Target, LexA repressor: MKKALTRKQEESYQCILRYTNEHGYPPTIREFGKLIGVKSTSSAFSRIKQLELNGYIRRIPASPRAIEIL
Starting design, an antibody Fv: VH: QVQLVQSGAEVKKPGESVKVSCKASGYTFTSYNIHWVRQAPGQGLEWMGWIDPSDGFIQYNEKFKGRVTITADKSTSTAYMELSSLRSEDTAVYYCARGKAVPAYWGQGTTVTVSS VL: DIQMTQSPSSLSASVGDRVTITCKASQNIHKFLAWYQQKPGKAPKLLISSASKLQSGVPSRFSGSGSGTDFTLTISSLQPEDFATYFCQQGIGYTRTFGQGTKVEIK

Structure prediction before any mutation:
């Protein structure tokens, strides 16, 4: 079940959708961090965890590309 | 003008391998993915996998697990698909196609016939 | 894995008819859906990407609609060159899946 996103979470989600449209697959977490302008991977991870908890993505363990759009 | 030119038809016996080439021209080879799609006689389209030539990211259809190898040579702008341990049901036309999210520009197809 | 189911599997129609083909995804694919036309002995041709974006050079009688799981390809007035097999294809995530195809035949 998807939950409502905050404005920043929604912007982050749209960045993932846009990247996927442009490249054919979702970004890595590192690439995602660059897209949203954060300098630390922990900030990128926090945003990804929120999107996952809210039902918009799933992380794929042990994959070179970790993000799956739901 | 975007072009994908594939290698010629192949006749193989069960247990052998086939390697199909796909030479790309008319665009920057590393800017798009190369998809491989096959079509058995009278059947629908079956996606086999893709490669992103820019960094070598590859995804395979699990159905072909262990039998398909997709590669790309940036210096020649050529993608390759090798299918091993061939069976009669691998008889098909094999296409390469350039695209991002979806295969958009298609090669002419390569007929592979597997018969005893 | 995402299954794509087309309806109908085949249809017969006359020149000038409005033709509608549907495609159903087994899960949400947002607007990541493409439509292809294939004539015998030829490679498929991309008609529509992103559910509704008409490709350059494709006649305006072709249109696509839908999002989520339910998608439609419409040919507003069928022409002789439109007798072909049509495929949908999901483009979300890391794998791709085609529908089984819809053959459009002359009545």
């Amino acid at each position: 079940m998807k939950k409502a996103l905050t404005r920043k979470q929604e912007e982050s989600y749209q960045c993932i959708l846009r990247y996927t449209n442009e490249h054919g697959y979702p970004p890595t977490i590192r690439e995602f961090g660059k897209l949203i302008g954060v300098k630390s991977t922990s900030s990128a991870f926090s945003r990804i965890k929120q999107l996952e908890l809210n039902g918009y993505i799933r992380r794929i363990p042990a994959s070179p590309r970790a993000i799956e759009i739901l | 003008q975007v072009q994908l030119v594939q290698s010629g038809a192949e006749v193989k016996k069960p247990g052998e391998s086939v390697k199909v080439s796909c030479k790309a021209s008319g665009y920057t080879f590393t800017s798009y993915n190369i998809h491989w799609v096959r079509q058995a006689p009278g059947q629908g389209l079956e996606w086999m996998g893709w490669i992103d030539p820019s960094d070598g990211f590859i995804q395979y259809n699990e159905k072909f697990k262990g039998r398909v190898t997709i590669t790309a040579d940036k210096s020649t702008s050529t993608a390759y698909m090798e299918l091993s341990s061939l069976r009669s049901e691998d008889t098909a036309v094999y296409y390469c196609a350039r695209g991002k999210a979806v295969p958009a520009y298609w090669g002419q197809g390569t007929t592979v016939t597997v018969s005893s | 894995d995402i299954q794509m189911t087309q309806s109908p599997s085949s249809l017969s129609a006359s020149v000038g008819d409005r033709v509608t083909i549907t495609c159903k995804a087994s899960q949400n694919i947002h607007k990541f859906l493409a439509w292809y036309q294939q004539k015998p002995g030829k490679a498929p041709k991309l008609l529509i990407s992103s559910a509704s974006k008409l490709q350059s050079g494709v006649p305006s009688r072709f249109s696509g609609s839908g999002s989520g799981t339910d998608f439609t390809l419409t040919i507003s007035s069928l022409q002789p060159e439109d007798f072909a097999t049509y495929f949908c294809q999901q483009g979300i995530g890391y794998t791709r899946t085609f529908g089984q195809g819809t053959k459009v035949e002359i009545k």

All structures and binding changes described here are computed, not measured in the laboratory. H: marks the binder's heavy chain and L: its light chain, residues without a prefix belong to the target, and numbering runs sequentially along each chain.

In the H:N33D, L:N28A, L:R96F variant, the binder's predicted hold on the target is far weaker. In the starting design, H:N33 in the first heavy-chain loop grazes H23 and Y25, L:N28 grazes K2 and L70, and L:R96 hydrogen-bonds to the backbone of G24. The model settles on no reliable pose for the mutant. One likely factor is that phenylalanine's side chain cannot replace the arginine's hydrogen bond. The starting design remains the best design so far.

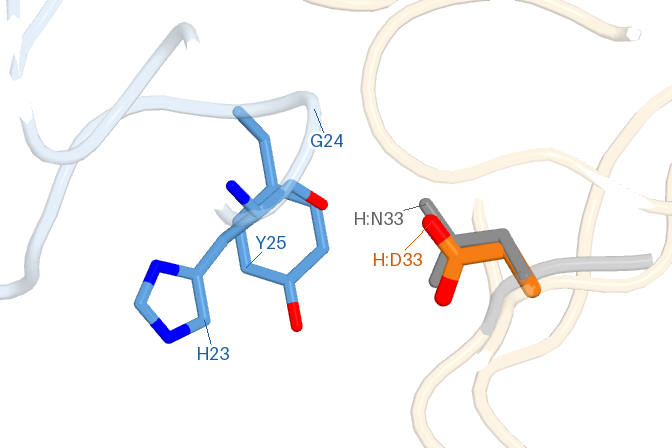
Close-up of H:N33D laid onto the earlier design's pose, with the old side chain in gray, the new one in orange and target residues H23, G24 and Y25 in blue. These views use one predicted model apiece and draw its polar contacts as dashes; only those that persist from model to model count as bonds in the text.

If H:F57Y, L:G93T and L:Y94I are made together, binding to the target is likely to be far poorer, by prediction. H:F57 lies against Y25 and R65. L:Y94, in the third light-chain loop, covers Y25, P26, I60, R65 and I67 and hydrogen-bonds to the backbone of I67, while its neighbor L:G93 only brushes G24 and Y25. The mutant has no dependable modelled pose. Threonine is bulkier than glycine and may crowd position 93, but the three substitutions are not separated. The best design so far is unchanged.

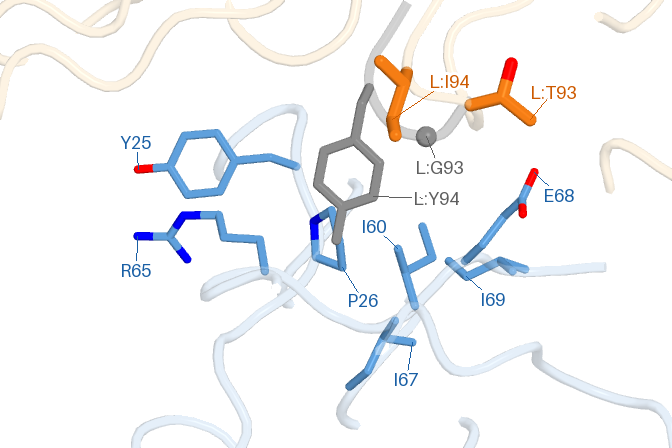
Close-up of L:Y94I and L:G93T, with target residues Y25, P26, I60, R65, I67, E68 and I69.

Here's the takeaway for H:D52N with H:F57Y: predicted binding improves greatly. Both residues sit in the second heavy-chain loop. H:N52 keeps the hydrogen bond to Y25 that H:D52 made, but not its packing there, and H:Y57 still rests against Y25 and R65 as the phenylalanine did. These contacts do not explain so large a gain, and the pair cannot be split. H:F57Y also appears in the previous, much poorer mutant, so it does not guarantee a benefit. This mutant becomes the best design so far.

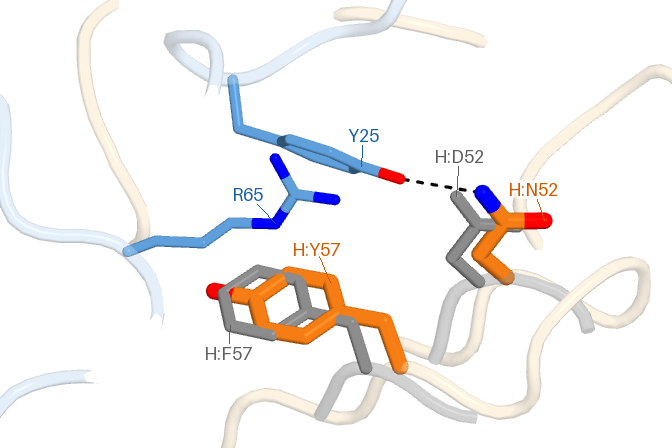
Close-up of H:F57Y and H:D52N, with target residues Y25 and R65.

In the L:Q27Y, L:H30I, L:F32Q variant, the binder's hold on the target is modelled as far weaker. All three positions are in the first light-chain loop. L:Q27 has no lasting contact, L:H30 hydrogen-bonds to Y13 and to the backbone of L70, and L:F32 nestles against L17, T20 and N21. No trustworthy pose emerges for the mutant. Isoleucine's side chain cannot form histidine's hydrogen bonds, which may contribute. The best design so far is kept.

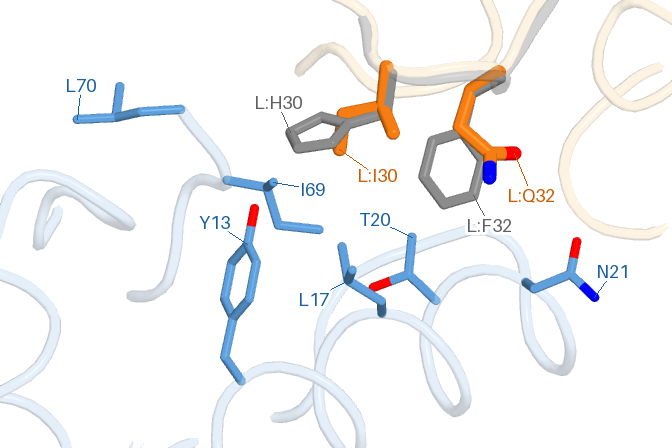
Close-up of L:H30I and L:F32Q laid onto the earlier design's pose, with target residues Y13, L17, T20, N21, I69 and L70.

If H:A101L, L:F32Y and L:G91H are made, binding to the target is expected to be far poorer. H:A101 and L:G91 each make slight contact with G24, and L:F32 lies against L17, T20 and N21. The model cannot place the mutant with confidence, so the new contacts are unknown. Histidine is much larger than glycine and may fit poorly at L:91, though either of the other substitutions could matter more. The best design so far does not change.

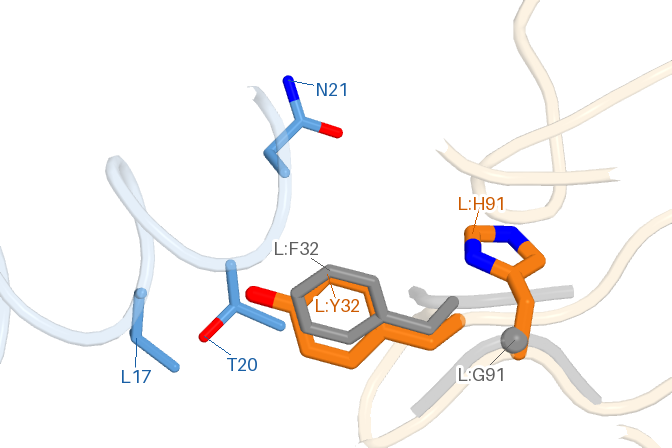
Close-up of L:F32Y and L:G91H laid onto the earlier design's pose, with target residues L17, T20 and N21.

Here's the takeaway for L:N28W, L:H30P and L:I92L: binding deteriorates greatly in the prediction. L:N28 skims L70, L:H30 hydrogen-bonds to Y13 and to the backbone of L70, and L:I92 packs against I69. The mutant's pose is uncertain. Proline's side chain has no polar group to replace those hydrogen bonds, a possible cause that this combination cannot isolate. The best design so far carries on.

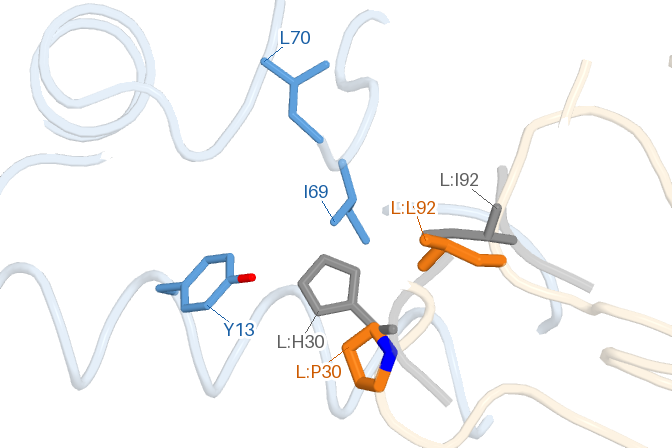
Close-up of L:H30P and L:I92L, with target residues Y13, I69 and L70.

In the H:N52H, L:N28Q, L:G93D variant, the binder's hold on the target is predicted to be far weaker. H:N52 hydrogen-bonds to Y25, L:N28 touches L70 lightly, and L:G93 lightly meets G24, Y25 and P26. Again the model offers no pose worth relying on. Aspartate, like threonine earlier, puts extra bulk where glycine sits at L:93, which may be unwelcome. The best design so far stands.

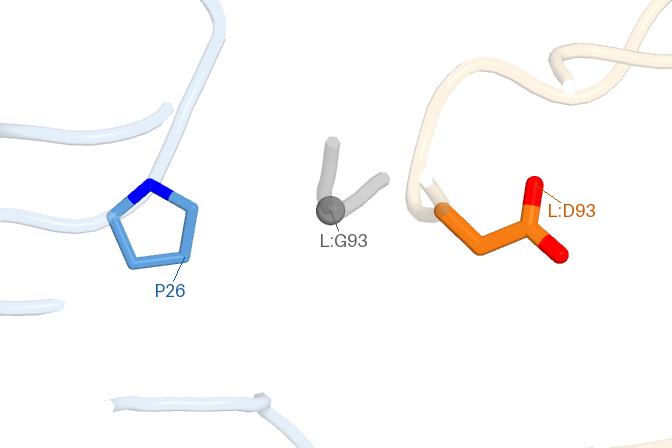
Close-up of L:G93D laid onto the earlier design's pose, with target residue P26.

If L:F32M, L:Y94H and L:R96V are made, binding to the target is likely to be poorer, according to the model. L:M32 still lies against L17, T20 and N21. L:H94 keeps P26, I60, R65 and the hydrogen bond to the backbone of I67, but gives up packing on Y25 and I67. L:V96 makes no lasting contact, and L:H30 loses its hydrogen bond to the backbone of L70. H:Y57 gains packing on P64, and H:K100 a salt bridge with E22, while the backbone of H:A101 hydrogen-bonds to that of E22. Valine's nonpolar side chain cannot replace the arginine's hydrogen bond to the backbone of G24, a plausible part of the loss. The best design so far is retained.

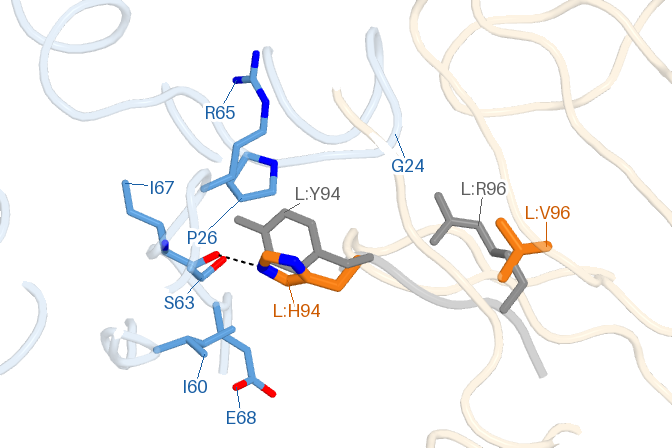
Close-up of L:Y94H and L:R96V, with target residues G24, P26, I60, S63, R65, I67 and E68.

Here's the takeaway for H:N33L, H:A101T and L:T95R: predicted binding improves. H:N33 hydrogen-bonds to the backbone of H23; H:L33 instead packs against Y25. H:T101, in the third heavy-chain loop, now rests on G24, which the alanine only grazed, although H:W50 loses its own packing there. L:95 has no steady contact before or after. Leucine's larger nonpolar surface may suit the tyrosine ring, but the three substitutions share the credit. This mutant becomes the best design so far.

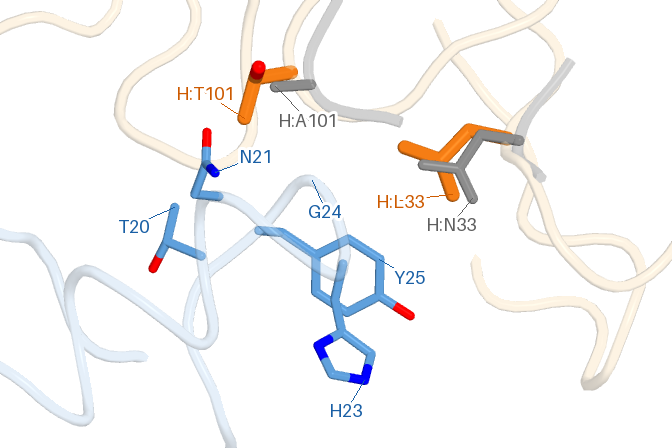
Close-up of H:N33L and H:A101T, with target residues T20, N21, H23, G24 and Y25.

In the H:L33V, L:I92T, L:Y94E variant, the binder's hold on the target is computed to be far weaker. H:L33 packs against Y25 and L:I92 against I69. L:Y94 covers Y25, P26, I60 and I67 and hydrogen-bonds to the backbone of I67. The mutant's arrangement is not predicted with confidence. Glutamate brings a negative charge to a largely nonpolar patch, a reasonable but unisolated explanation. The best design so far is not replaced.

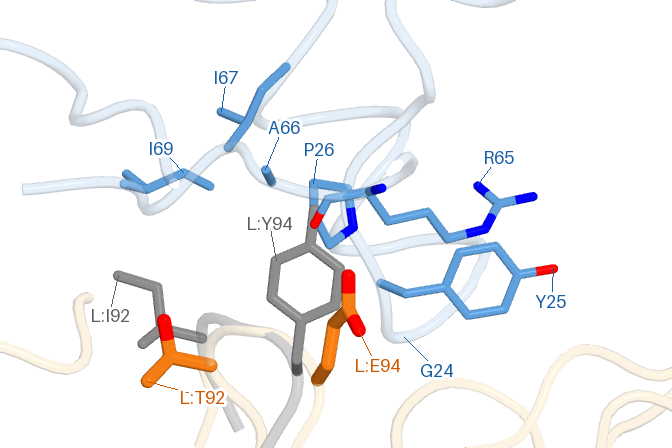
Close-up of L:Y94E and L:I92T, with target residues G24, Y25, P26, R65, A66, I67 and I69.

If H:N52P, H:V102T and L:G93I are made, binding to the target is likely to be far poorer, on the model's estimate. H:P52 loses the hydrogen bond to Y25, as its side chain has no polar group to make one. H:Y57 shifts from Y25 to P64, and H:K100 loses its hydrogen bond to the backbone of E22. H:T101 leaves G24 but hydrogen-bonds to the backbones of T20 and N21. L:I93 packs against E68, and H:102 touches nothing steadily in either version. The new contacts evidently do not compensate. The best design so far remains in place.

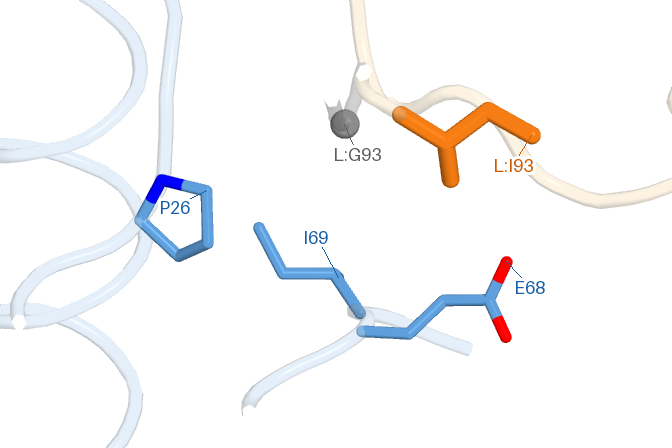
Close-up of L:G93I, with target residues P26, E68 and I69.

Here's the takeaway for H:L33I and L:F32W: binding deteriorates greatly, in the model's view. H:L33 packs against Y25, and L:F32 against T20 and N21. No firm pose is available for the mutant. Tryptophan is larger than phenylalanine and may not fit the same space, but the change from leucine to isoleucine could also be responsible. The best design so far persists.

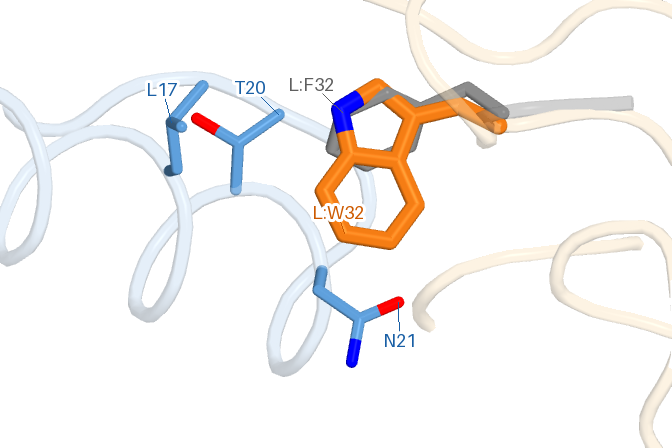
Close-up of L:F32W, with target residues L17, T20 and N21.

In the H:N52D, H:P103L, L:Y94L variant, the binder's predicted hold on the target is about unchanged. H:D52 keeps the hydrogen bond to Y25, and H:103 has no steady contact with either residue. L:L94 gives up most of the tyrosine's contacts, keeping only light touches on Y25, P26, S63 and R65. The contacts do not explain why binding holds. With no improvement, the best design so far is left as it is.

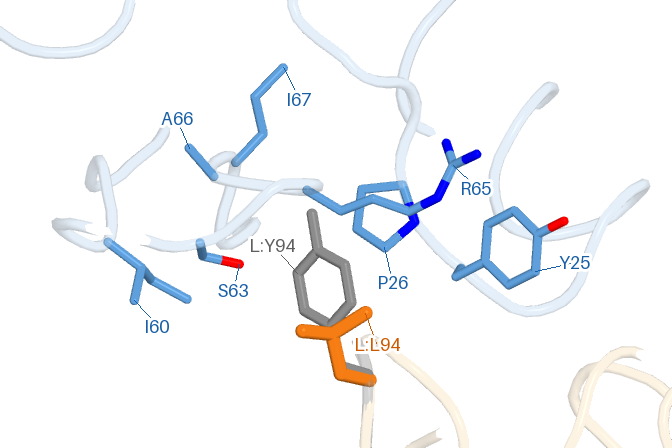
Close-up of L:Y94L, with target residues Y25, P26, I60, S63, R65, A66 and I67.

If H:D55E, H:V102T and L:K31S are made, binding to the target is likely to be better, by prediction. H:D55 has no steady contact in the best design so far, although it bridged R65 in the starting design. H:E55 forms a salt bridge with R65, perhaps helped by its longer side chain. H:102 and L:31 lack steady contacts before and after, so any contribution from them is unexplained. This mutant becomes the best design so far.

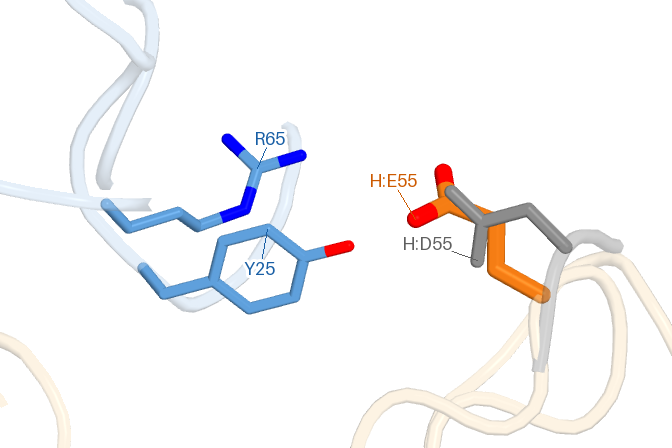
Close-up of H:D55E, with target residues Y25 and R65.

Here's the takeaway for H:L33I, H:E55T and H:K100N: predicted binding deteriorates greatly. H:L33 packs against Y25, H:E55 bridges R65, and H:K100 packs against H23 and hydrogen-bonds to the backbone of E22. The mutant's pose cannot be trusted. Threonine has no charge to pair with R65, which probably hurts, but all three altered residues had contacts to lose. The best design so far holds its place.

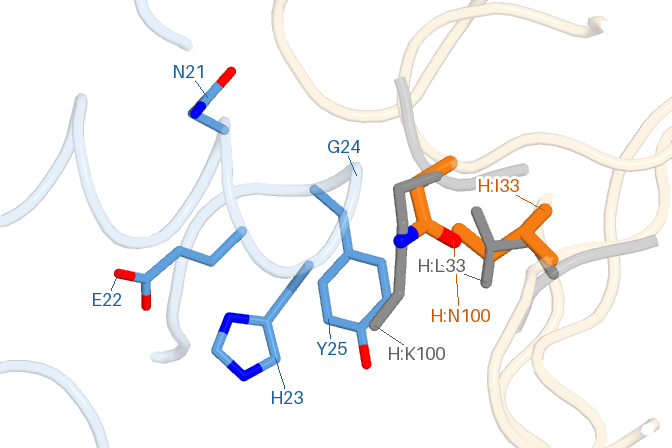
Close-up of H:K100N and H:L33I, with target residues N21, E22, H23, G24 and Y25.

In the H:W50L, L:N28Y variant, the binder's hold on the target is about unchanged, as modelled. H:W50 packs against Y25, whereas H:L50 only grazes it. L:Y28 touches K2 and L70 as lightly as the asparagine did. The lost tryptophan packing has no clear predicted cost here, though a small offset from L:Y28 cannot be excluded. The best design so far is not displaced.

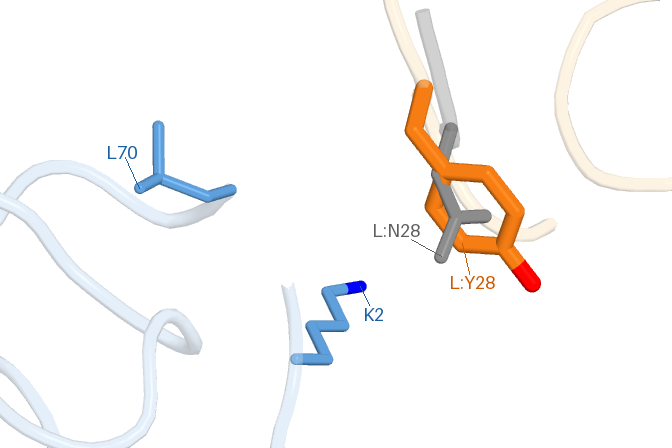
Close-up of L:N28Y, with target residues K2 and L70.

If H:W50S and H:Y57A are made, binding to the target is likely to be far poorer, by prediction. H:W50 packs against Y25, and H:Y57 against Y25 and R65; H:S50 and H:A57 reach neither steadily. H:T101 also loses G24, L:Y94 loses Y25 and P26, and H:E55 comes near the like-charged E31. Two small side chains probably leave Y25 poorly covered. The best design so far is unaltered.

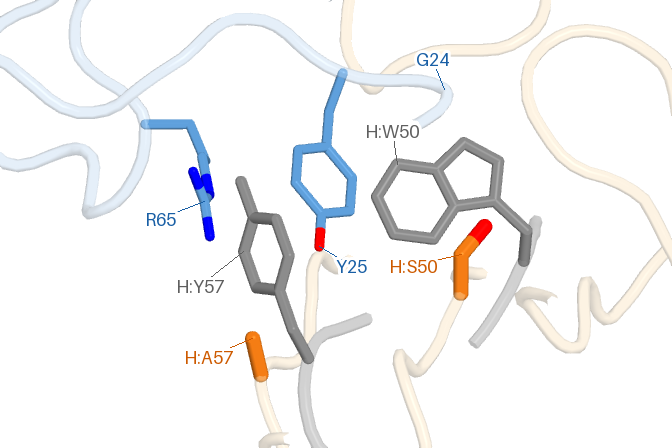
Close-up of H:Y57A and H:W50S, with target residues G24, Y25 and R65.

The overall best is therefore the H:D55E, H:V102T, L:K31S mutant, which also carries H:N33L, H:D52N, H:F57Y, H:A101T and L:T95R. It is predicted to bind far better than the starting design, with a confident modelled interface.

Final design: VH: QVQLVQSGAEVKKPGESVKVSCKASGYTFTSYLIHWVRQAPGQGLEWMGWINPSEGYIQYNEKFKGRVTITADKSTSTAYMELSSLRSEDTAVYYCARGKTTPAYWGQGTTVTVSS VL: DIQMTQSPSSLSASVGDRVTITCKASQNIHSFLAWYQQKPGKAPKLLISSASKLQSGVPSRFSGSGSGTDFTLTISSLQPEDFATYFCQQGIGYRRTFGQGTKVEIK

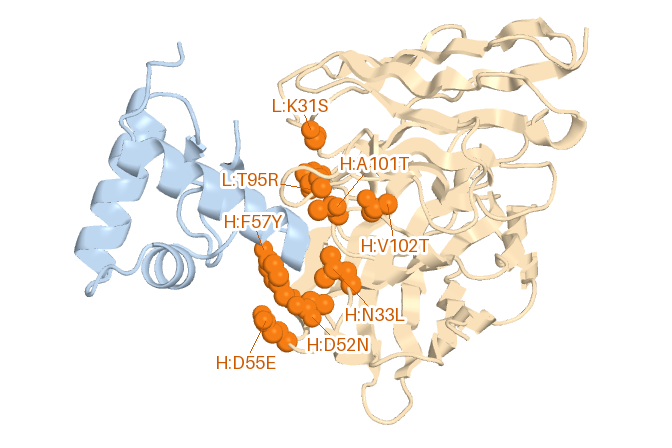
The whole final complex, with the target in pale blue, the binder in pale orange and the side chains that differ from the start as orange spheres.

For this target, the predictions favor a binder that surrounds Y25. Leucine at H:33 and tyrosine at H:57 pack there, and asparagine or aspartate at H:52 can hydrogen-bond to it. Isoleucine and valine at H:33 appear only in much poorer mutants, always with other substitutions. At H:50 leucine is tolerated in place of tryptophan, while serine fails alongside H:Y57A. Around this center, the predictions favor an acidic residue at H:55 to pair with R65, lysine at H:100 for E22 and H23, and threonine at H:101 beside G24.

On the light chain, they favor histidine at L:30 for Y13, phenylalanine at L:32 against L17, T20 and N21, isoleucine at L:92 against I69, and arginine at L:96 for the backbone of G24. Every replacement tried at these four positions belongs to a poorer mutant, though none is tested alone. L:94 suits tyrosine, but leucine holds steady there, so the ring is not strictly required; glutamate is best avoided. Glycine is the safer choice at L:93, where threonine, aspartate and isoleucine all accompany large predicted losses.